Designing a nanobody against a PemK/MazF toxin

The target is a PemK/MazF family toxin from a type II toxin-antitoxin system of Actinomycetes.

Target sequence: MPRYGEIWTVGHPADPEILPRVPHLVISGDLYNDAGLGAIVVEIDPNQLRAPELHQPIPGLGTAMLDRLAWYPQNWLREHVGELPDERHDEITRLVRNLIGNA

Starting nanobody, numbered sequentially rather than by an antibody scheme: QVQLQESGGGLVQAGGSLRLSCAASGSVSNIYYMGWYRQAPGKEREFVATIYGGNLPNYADSVKGRFTISRDNAKNTVYLQMNSLKPEDTAVYYCAVRLSSGVSVFRSPPYWGQGTQVTVSS

Predicted complex (target, then binder):
């Protein structure tokens, strides 16, 4: 069961061409995650990126693309490969919220 | 455009080893992942292994512990070291490469190689 701040490889269980198993950061809250329906995630890109309000470093993996939101069913979350340190949770939450809605 | 050149396939006895290579050329400055898929006759293509960003491998359960994926970032070349080969590993092995995209909710399709035959005799 995925938790907020965890990093999972996400891949289609039956068709590898749809989504190969690449890392994503879980940004949905655990109340939602515990319902067992899906997870809201952001893509992690291994290539360099530019705007820190949108693009947050994930050591060893690349950059969490906070503006590249996606939803996947939980059975597409294949392997738990890391997690965001607890001290970064509040900042990541704040940055994601700043992208959603009109400020 | 990306061109993929696979090599290293062949015939080997069960318990043996092979090493596959796939070199990517063309517009390859932003490779997201490289990987290997395989297709046995009469079966659907299946995931074997991928390597994300040069340092995070993923394996199908059926090959875990026997196969090792690695990447030479300077050459944009991915390798698949296949040890302890079994007859059920017999398939055409395809290289796949996906590039980073600028669109977060849409993905570019991967580029596919032509395939290389691996045959494991009992």
């Amino acid at each position: 069961m995925p938790r907020y701040g965890e990093i999972w490889t996400v891949g289609h269980p039956a068709d590898p061409e749809i989504l190969p198993r690449v890392p994503h950061l879980v940004i949905s809250g655990d109340l939602y995650n515990d319902a067992g329906l899906g997870a809201i995630v952001v893509e992690i890109d291994p290539n360099q990126l530019r705007a820190p309000e949108l693009h947050q470093p994930i050591p060893g993996l690349g950059t969490a693309m906070l503006d590249r939101l996606a939803w996947y069913p939980q059975n597409w979350l294949r392997e738990h490969v890391g997690e965001l340190p607890d001290e970064r949770h509040d900042e990541i939450t704040r940055l994601v919220r700043n992208l959603i809605g009109n400020a | 455009q990306v061109q993929l050149q696979e090599s290293g396939g062949g015939l080997v006895q069960a318990g043996g080893s092979l090493r596959l290579s796939c070199a990517a050329s063309g517009s390859v400055s932003n490779i997201y992942y490289m990987g290997w898929y395989r297709q046995a006759p009469g079966k659907e293509r299946e995931f074997v292994a991928t390597i994300y960003g040069g340092n995070l491998p993923n394996y199908a359960d059926s090959v875990k512990g026997r196969f090792t994926i690695s990447r030479d970032n300077a050459k944009n070349t991915v390798y698949l070291q296949m040890n302890s080969l079994k007859p059920e590993d017999t398939a055409v092995y395809y290289c796949a490469v996906r590039l980073s995209s600028g669109v977060s909710v849409f993905r570019s399709p991967p580029y596919w190689g032509q395939g290389t035959q691996v045959t494991v005799s009992s």

Every structure and every effect on binding described here comes from computation, not experiment.

The first variant combines Y52F and L56F in the nanobody's CDR2 with P110L in CDR3. Y52 rests against target V22, P23, I44, P46 and L61 and hydrogen-bonds to the target backbone. L56 meets target P23, L61 and V81, while P110 has no stable contact. The variant outperforms the start in silico and becomes the parent sequence. F52 gives up the hydrogen bonds and target L61, F56 adds target T9, and L110 grazes target E17. Two phenyl rings plausibly suit this mostly nonpolar patch, though no substitution is tested alone.

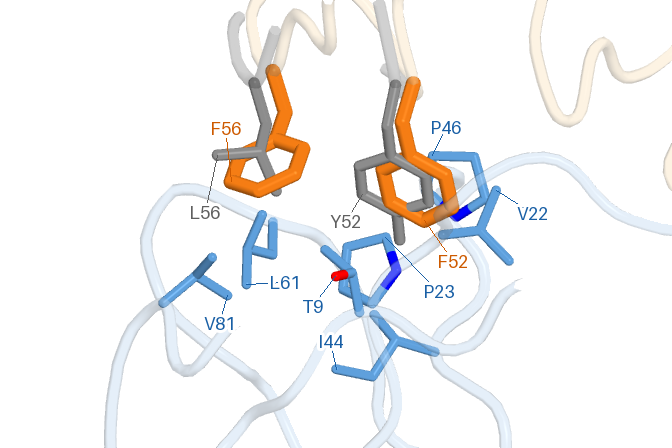
Y52F and L56F, with old side chains gray, new ones orange, and target residues including P23, I44 and L61 blue. In every panel, a dashed line is a polar contact in that particular model; the text follows the consensus of the predictions, so the two can differ.

Next come Y33W, F52I and S104N. Y33, in CDR1, lies against target P20 and V22, F52 covers the neighboring patch, and S104 hydrogen-bonds to target E43. This variant scores far below the parent sequence. It has no reliable modelled pose, so contacts cannot explain the drop.

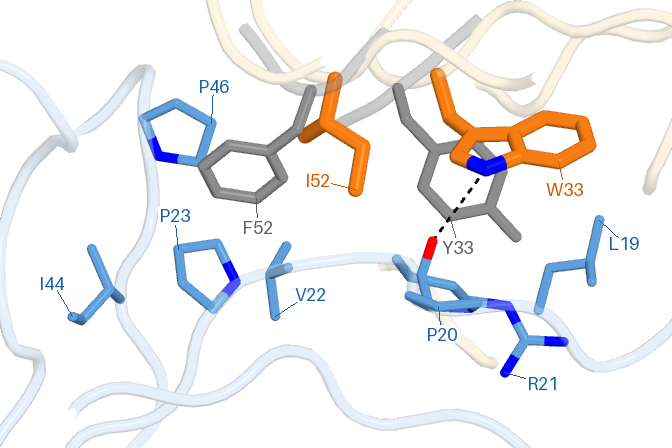
F52I and Y33W near target P20, V22, P23 and I44.

Y33R, R98S and F106Y alter the same tyrosine and two CDR3 residues. R98 hydrogen-bonds to the backbone of target I18, and F106 nestles among target I18, L19, Y72 and W76. The predicted effect is negative. R33 keeps only target P20, S98 loses its hold, and Y106 retains just target I18 and L19. The salt bridge from framework R45 to target E17 also disappears, suggesting a looser grip on the target's P16–R21 loop.

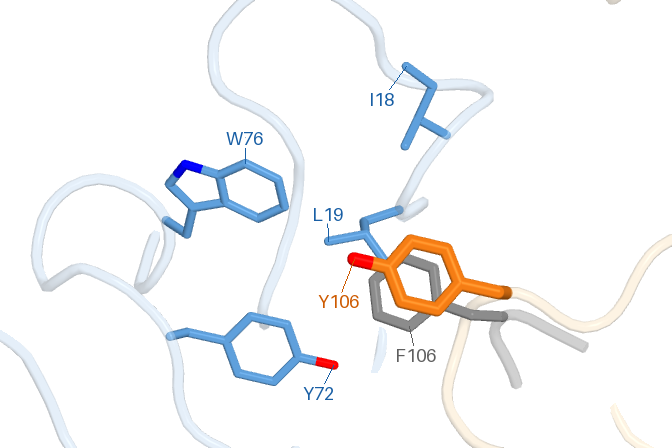
F106Y beside target I18, L19, Y72 and W76.

Another variant carries I31V, F52L and F56W. I31 brushes target P46 and N47, while the two phenylalanines flank target P23. It is far inferior by the score, and its placement is uncertain. All three side chains remain hydrophobic, so shape may matter as much as greasiness.

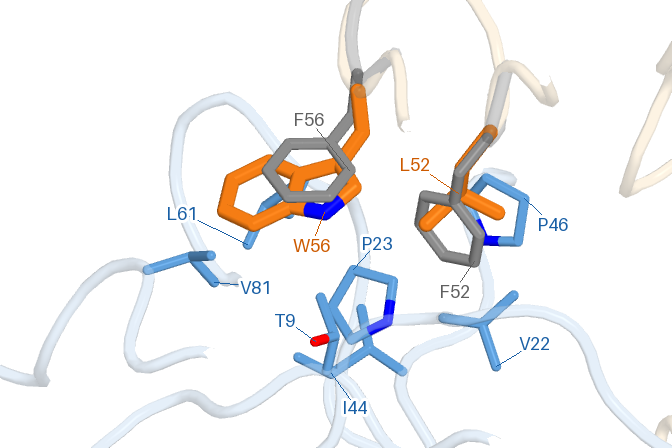
F56W and F52L laid onto the parent's pose, near target P23, I44 and L61.

Y33M, F52W and F56M replace three rings that together cover target P20, V22, P23 and their neighbors. The variant underperforms badly in silico. No dependable pose emerges, although one possibility is that tryptophan is too bulky for position 52.

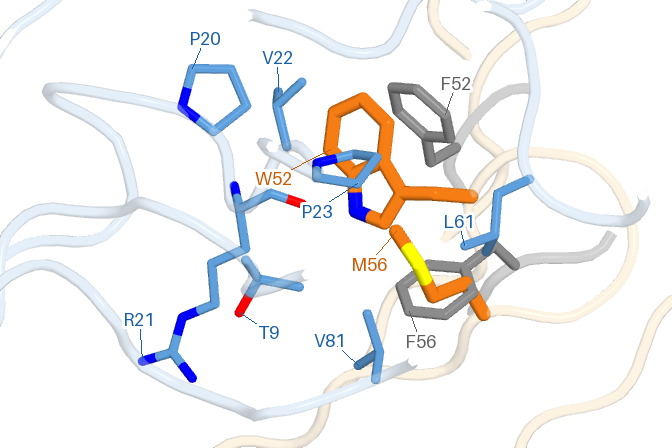
F52W and F56M near target V22, P23, L61 and V81.

With N30D, R98Y and G102V, the affected contacts are N30 against target N47, R98's bond to target I18, and G102's light touch on target R68. The predicted effect is strongly negative. D30 stays against target N47, Y98 settles on target P20 and V22, and V102 has no lasting partner. The nanobody shifts, and framework Y37 and R45 lose interactions with target P16 and E17, a likely cost.

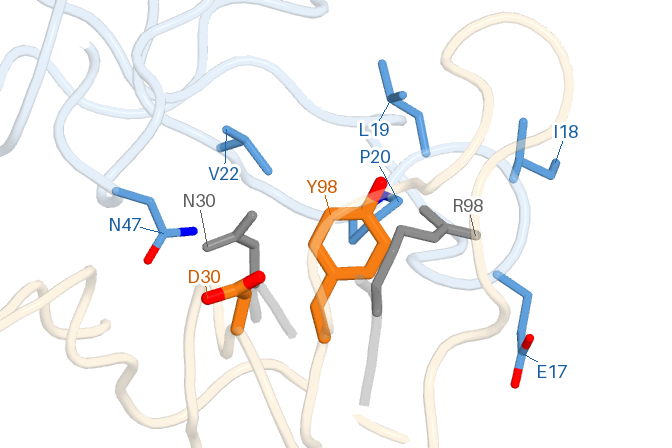
R98Y and N30D near target I18, P20, V22 and N47.

Y33R now appears with T50S and F56Y. Y33 and T50 both lean on target P20, and F56 covers target T9, P23, L61 and V81. The result scores far below the parent sequence. Y56 keeps those partners and R33 still meets the proline, but S50 only skims it. The pose moves and R45 loses its salt bridge to target E17, again pointing to a poorer fit along that loop.

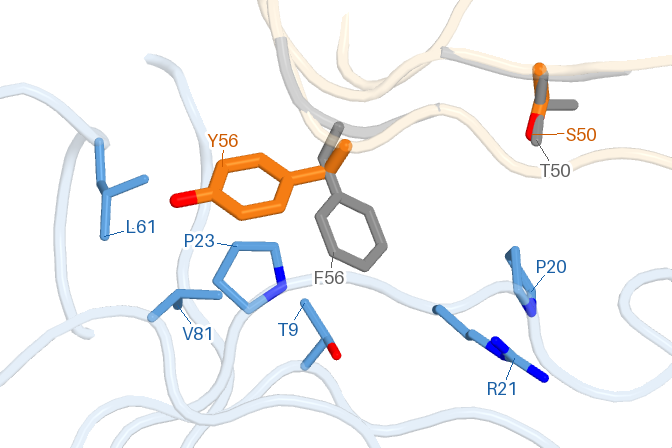
F56Y and T50S near target P20, P23 and L61, with the parent laid onto the new pose.

The next substitutions are Y33L, G102Y and F106L. Y33 contacts target P20 and V22, G102 grazes target R68, and F106 sits in the target's cluster around L19. The variant is inferior by the score. L33 keeps only target P20, L106 keeps only target L19, and Y102 gains little from its size. The loss of Y37's hydrogen bond to target P16 may contribute.

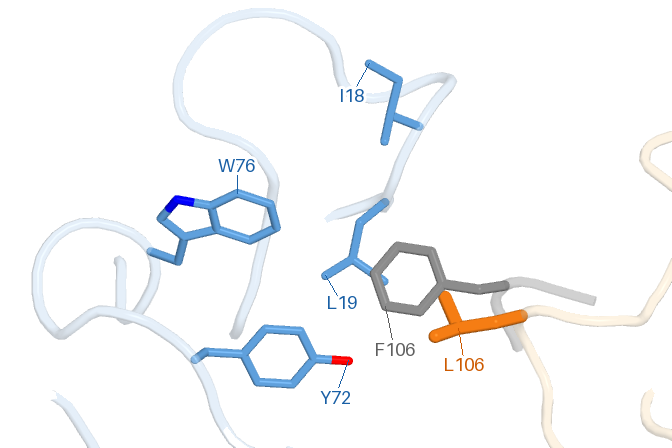
F106L beside target I18, L19, Y72 and W76.

Y32S, G53Y and F106M change all three CDRs. Y32 lies on target D45 and P46, G53 just reaches that proline, and F106 occupies its hydrophobic cluster. In silico, the variant underperforms by a wide margin and cannot be placed reliably. Removing one ring near target P46 and adding another may spoil the fit.

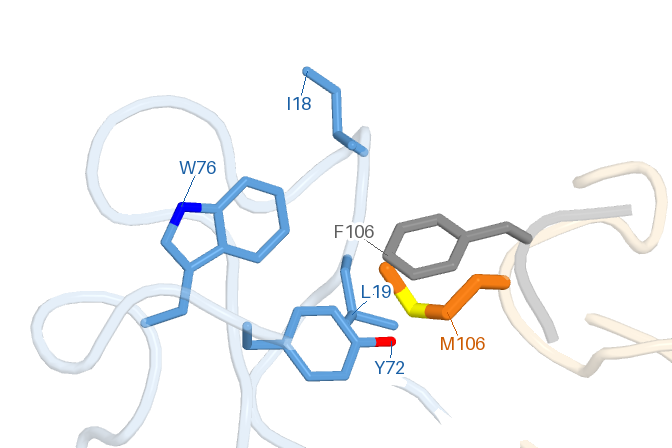
F106M laid onto the parent's pose, beside target I18, L19, Y72 and W76.

N30I, G53L and L110Y follow. N30 rests on target N47, while G53 and L110 lightly touch target P46 and E17, respectively. The predicted effect is large and negative, with no trustworthy pose. Both replacements of G53 add bulk, so space there may be limited.

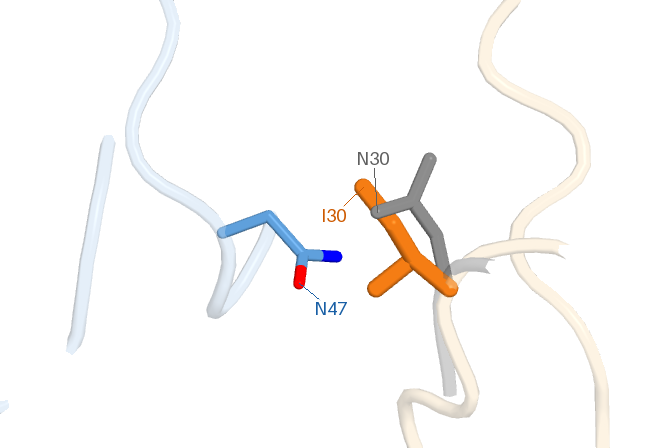
N30I laid onto the parent's pose, beside target N47.

Another variant pairs N55D and N58D in CDR2 with F106G. N55 has no regular partner, N58 lies against target R21, and F106 contacts target I18, L19, Y72 and W76. This variant is superior by the score and becomes the parent sequence. D58 adds a salt bridge to target R21, while D55 and G106 make no persistent contact. Charge pairing is the likeliest benefit, though it is not isolated. The ring at 106, for all its contacts, is dispensable in this combination.

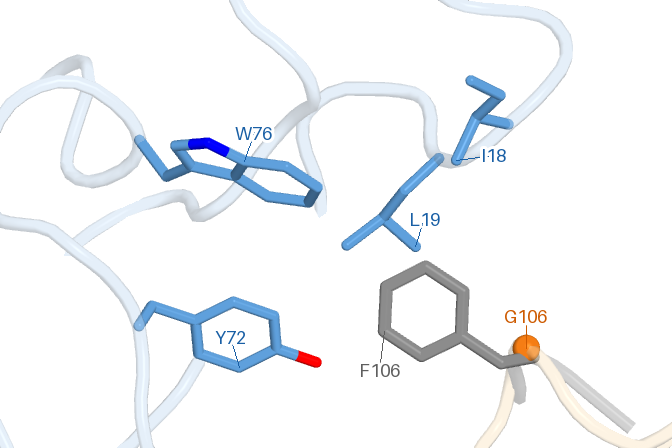
F106G beside target I18, L19, Y72 and W76.

On this background come Y33L, G102D and R107S. Y33 now rests only on target P20, G102 brushes target R68, and R107 has no stable contact. The variant scores far below its parent. An aspartate near an arginine might seem attractive, but there is no reliable pose to show a pairing or explain the decline.

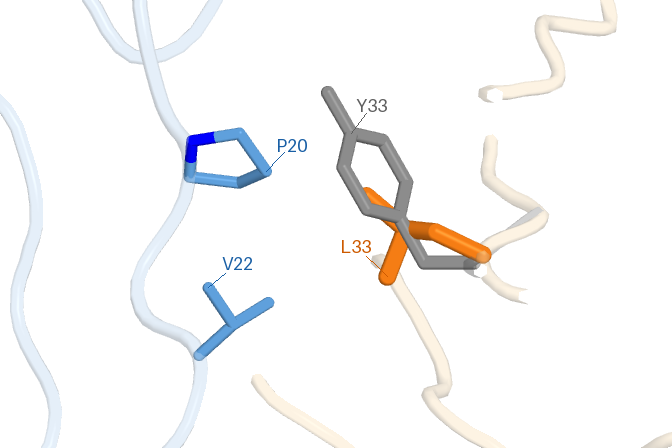
Y33L laid onto the parent's pose, near target P20 and V22.

Y33L is also combined with V28I and V103G. Y33 meets target P20, V28 has no consistent partner, and V103 skims target E43 and R68. The predicted effect is negative. L33 reaches both target P20 and V22, and contacts at the other two positions are unchanged. However, Y37, T50 and R98 lose their links to target P16, P20 and I18, which probably outweighs the added contact.

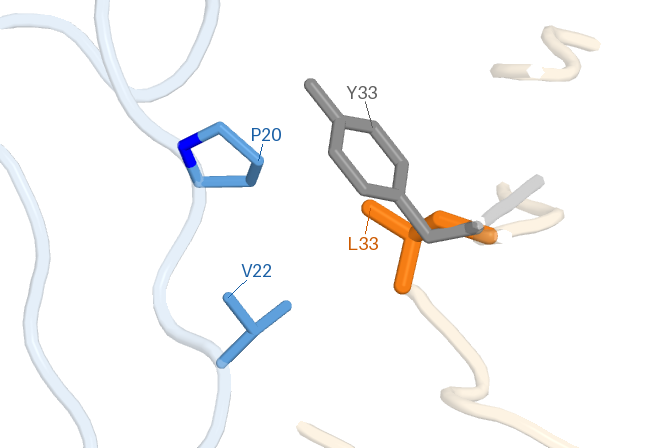
Y33L near target P20 and V22.

N30K, F56G and S104K add two positive charges and remove a ring. N30 grazes target N47, S104 grazes target E43 and L69, and F56 covers the patch around target L61. The variant is much inferior by the score, with its pose unresolved. Stripping away F56's nonpolar surface is a plausible cause, though the lysines may share responsibility.

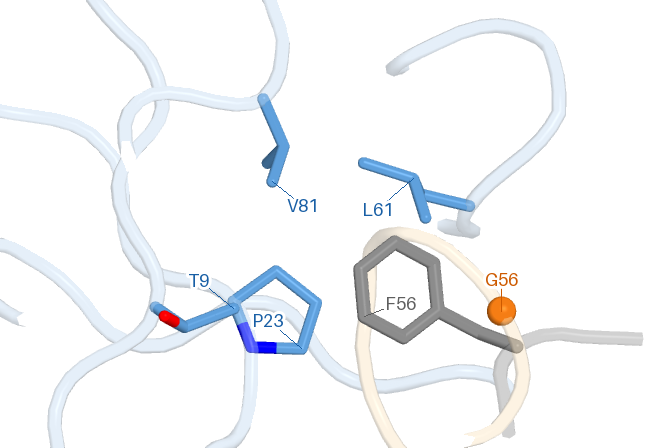
F56G laid onto the parent's pose, near target T9, P23, L61 and V81.

N30H, D58Q and S100W alter, respectively, a faint contact with target N47, the salt bridge to target R21 and a hydrogen bond to target D45. The variant underperforms sharply in silico and has no dependable placement. Neutral glutamine cannot form a salt bridge, and tryptophan may not fit where serine does.

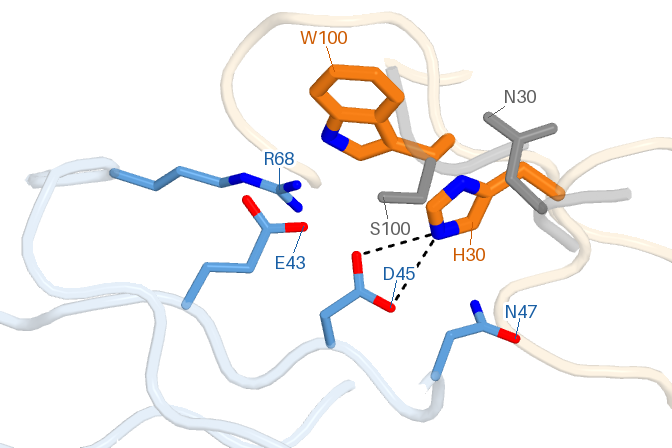
S100W and N30H near target E43, D45, N47 and R68.

Y33F, R98N and S100H change the ring on target P20 and the residues that hydrogen-bond to target I18 and D45. The variant scores far below the parent sequence. Disruption of those bonds could be responsible, but the pose is too uncertain to tell.

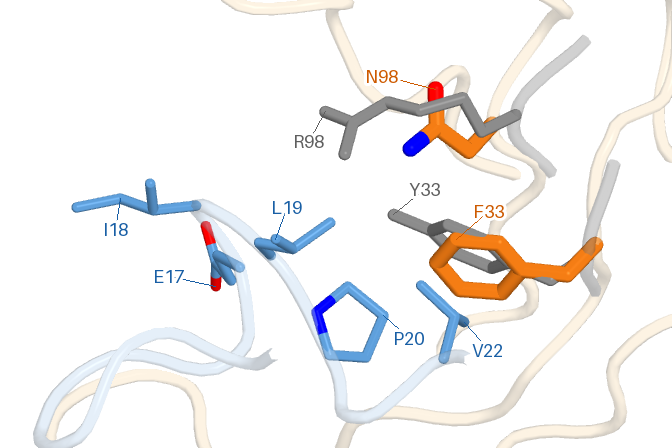
Y33F and R98N laid onto the parent's pose, near target I18, P20 and V22.

The best design overall carries Y52F, N55D, L56F, N58D, F106G and P110L. It scores far above the start, and its interface is predicted with moderate confidence.

Final sequence: QVQLQESGGGLVQAGGSLRLSCAASGSVSNIYYMGWYRQAPGKEREFVATIFGGDFPDYADSVKGRFTISRDNAKNTVYLQMNSLKPEDTAVYYCAVRLSSGVSVGRSPLYWGQGTQVTVSS

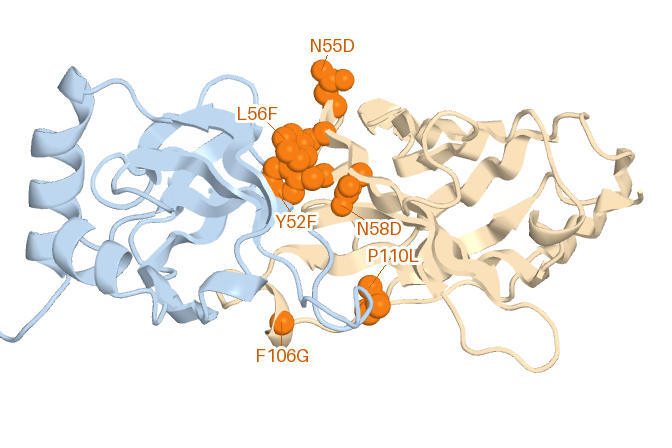
The final complex, with the target pale blue, the nanobody pale orange and side chains that differ from the start as orange spheres.

The predictions favor phenylalanines at nanobody positions 52 and 56, covering the nonpolar surface around target P23, and aspartate at 58, opposite target R21. They also favor an intact grip on the target's P16–R21 loop: aromatic Y37, F47 and W112 at its beginning, positively charged R45 against target E17, R98 bonded to the backbone of target I18, and Y33 and T50 on target P20. Across the site, Y32 covers target P46 and the small, polar S100 bonds to target D45. Position 106 needs no large side chain.

The predictions argue against replacing Y33 or R98, reshaping F52 or F56, and enlarging G53 or S100. Every variant that does so scores below its parent, although each carries several substitutions, so the blame for any single one remains an inference.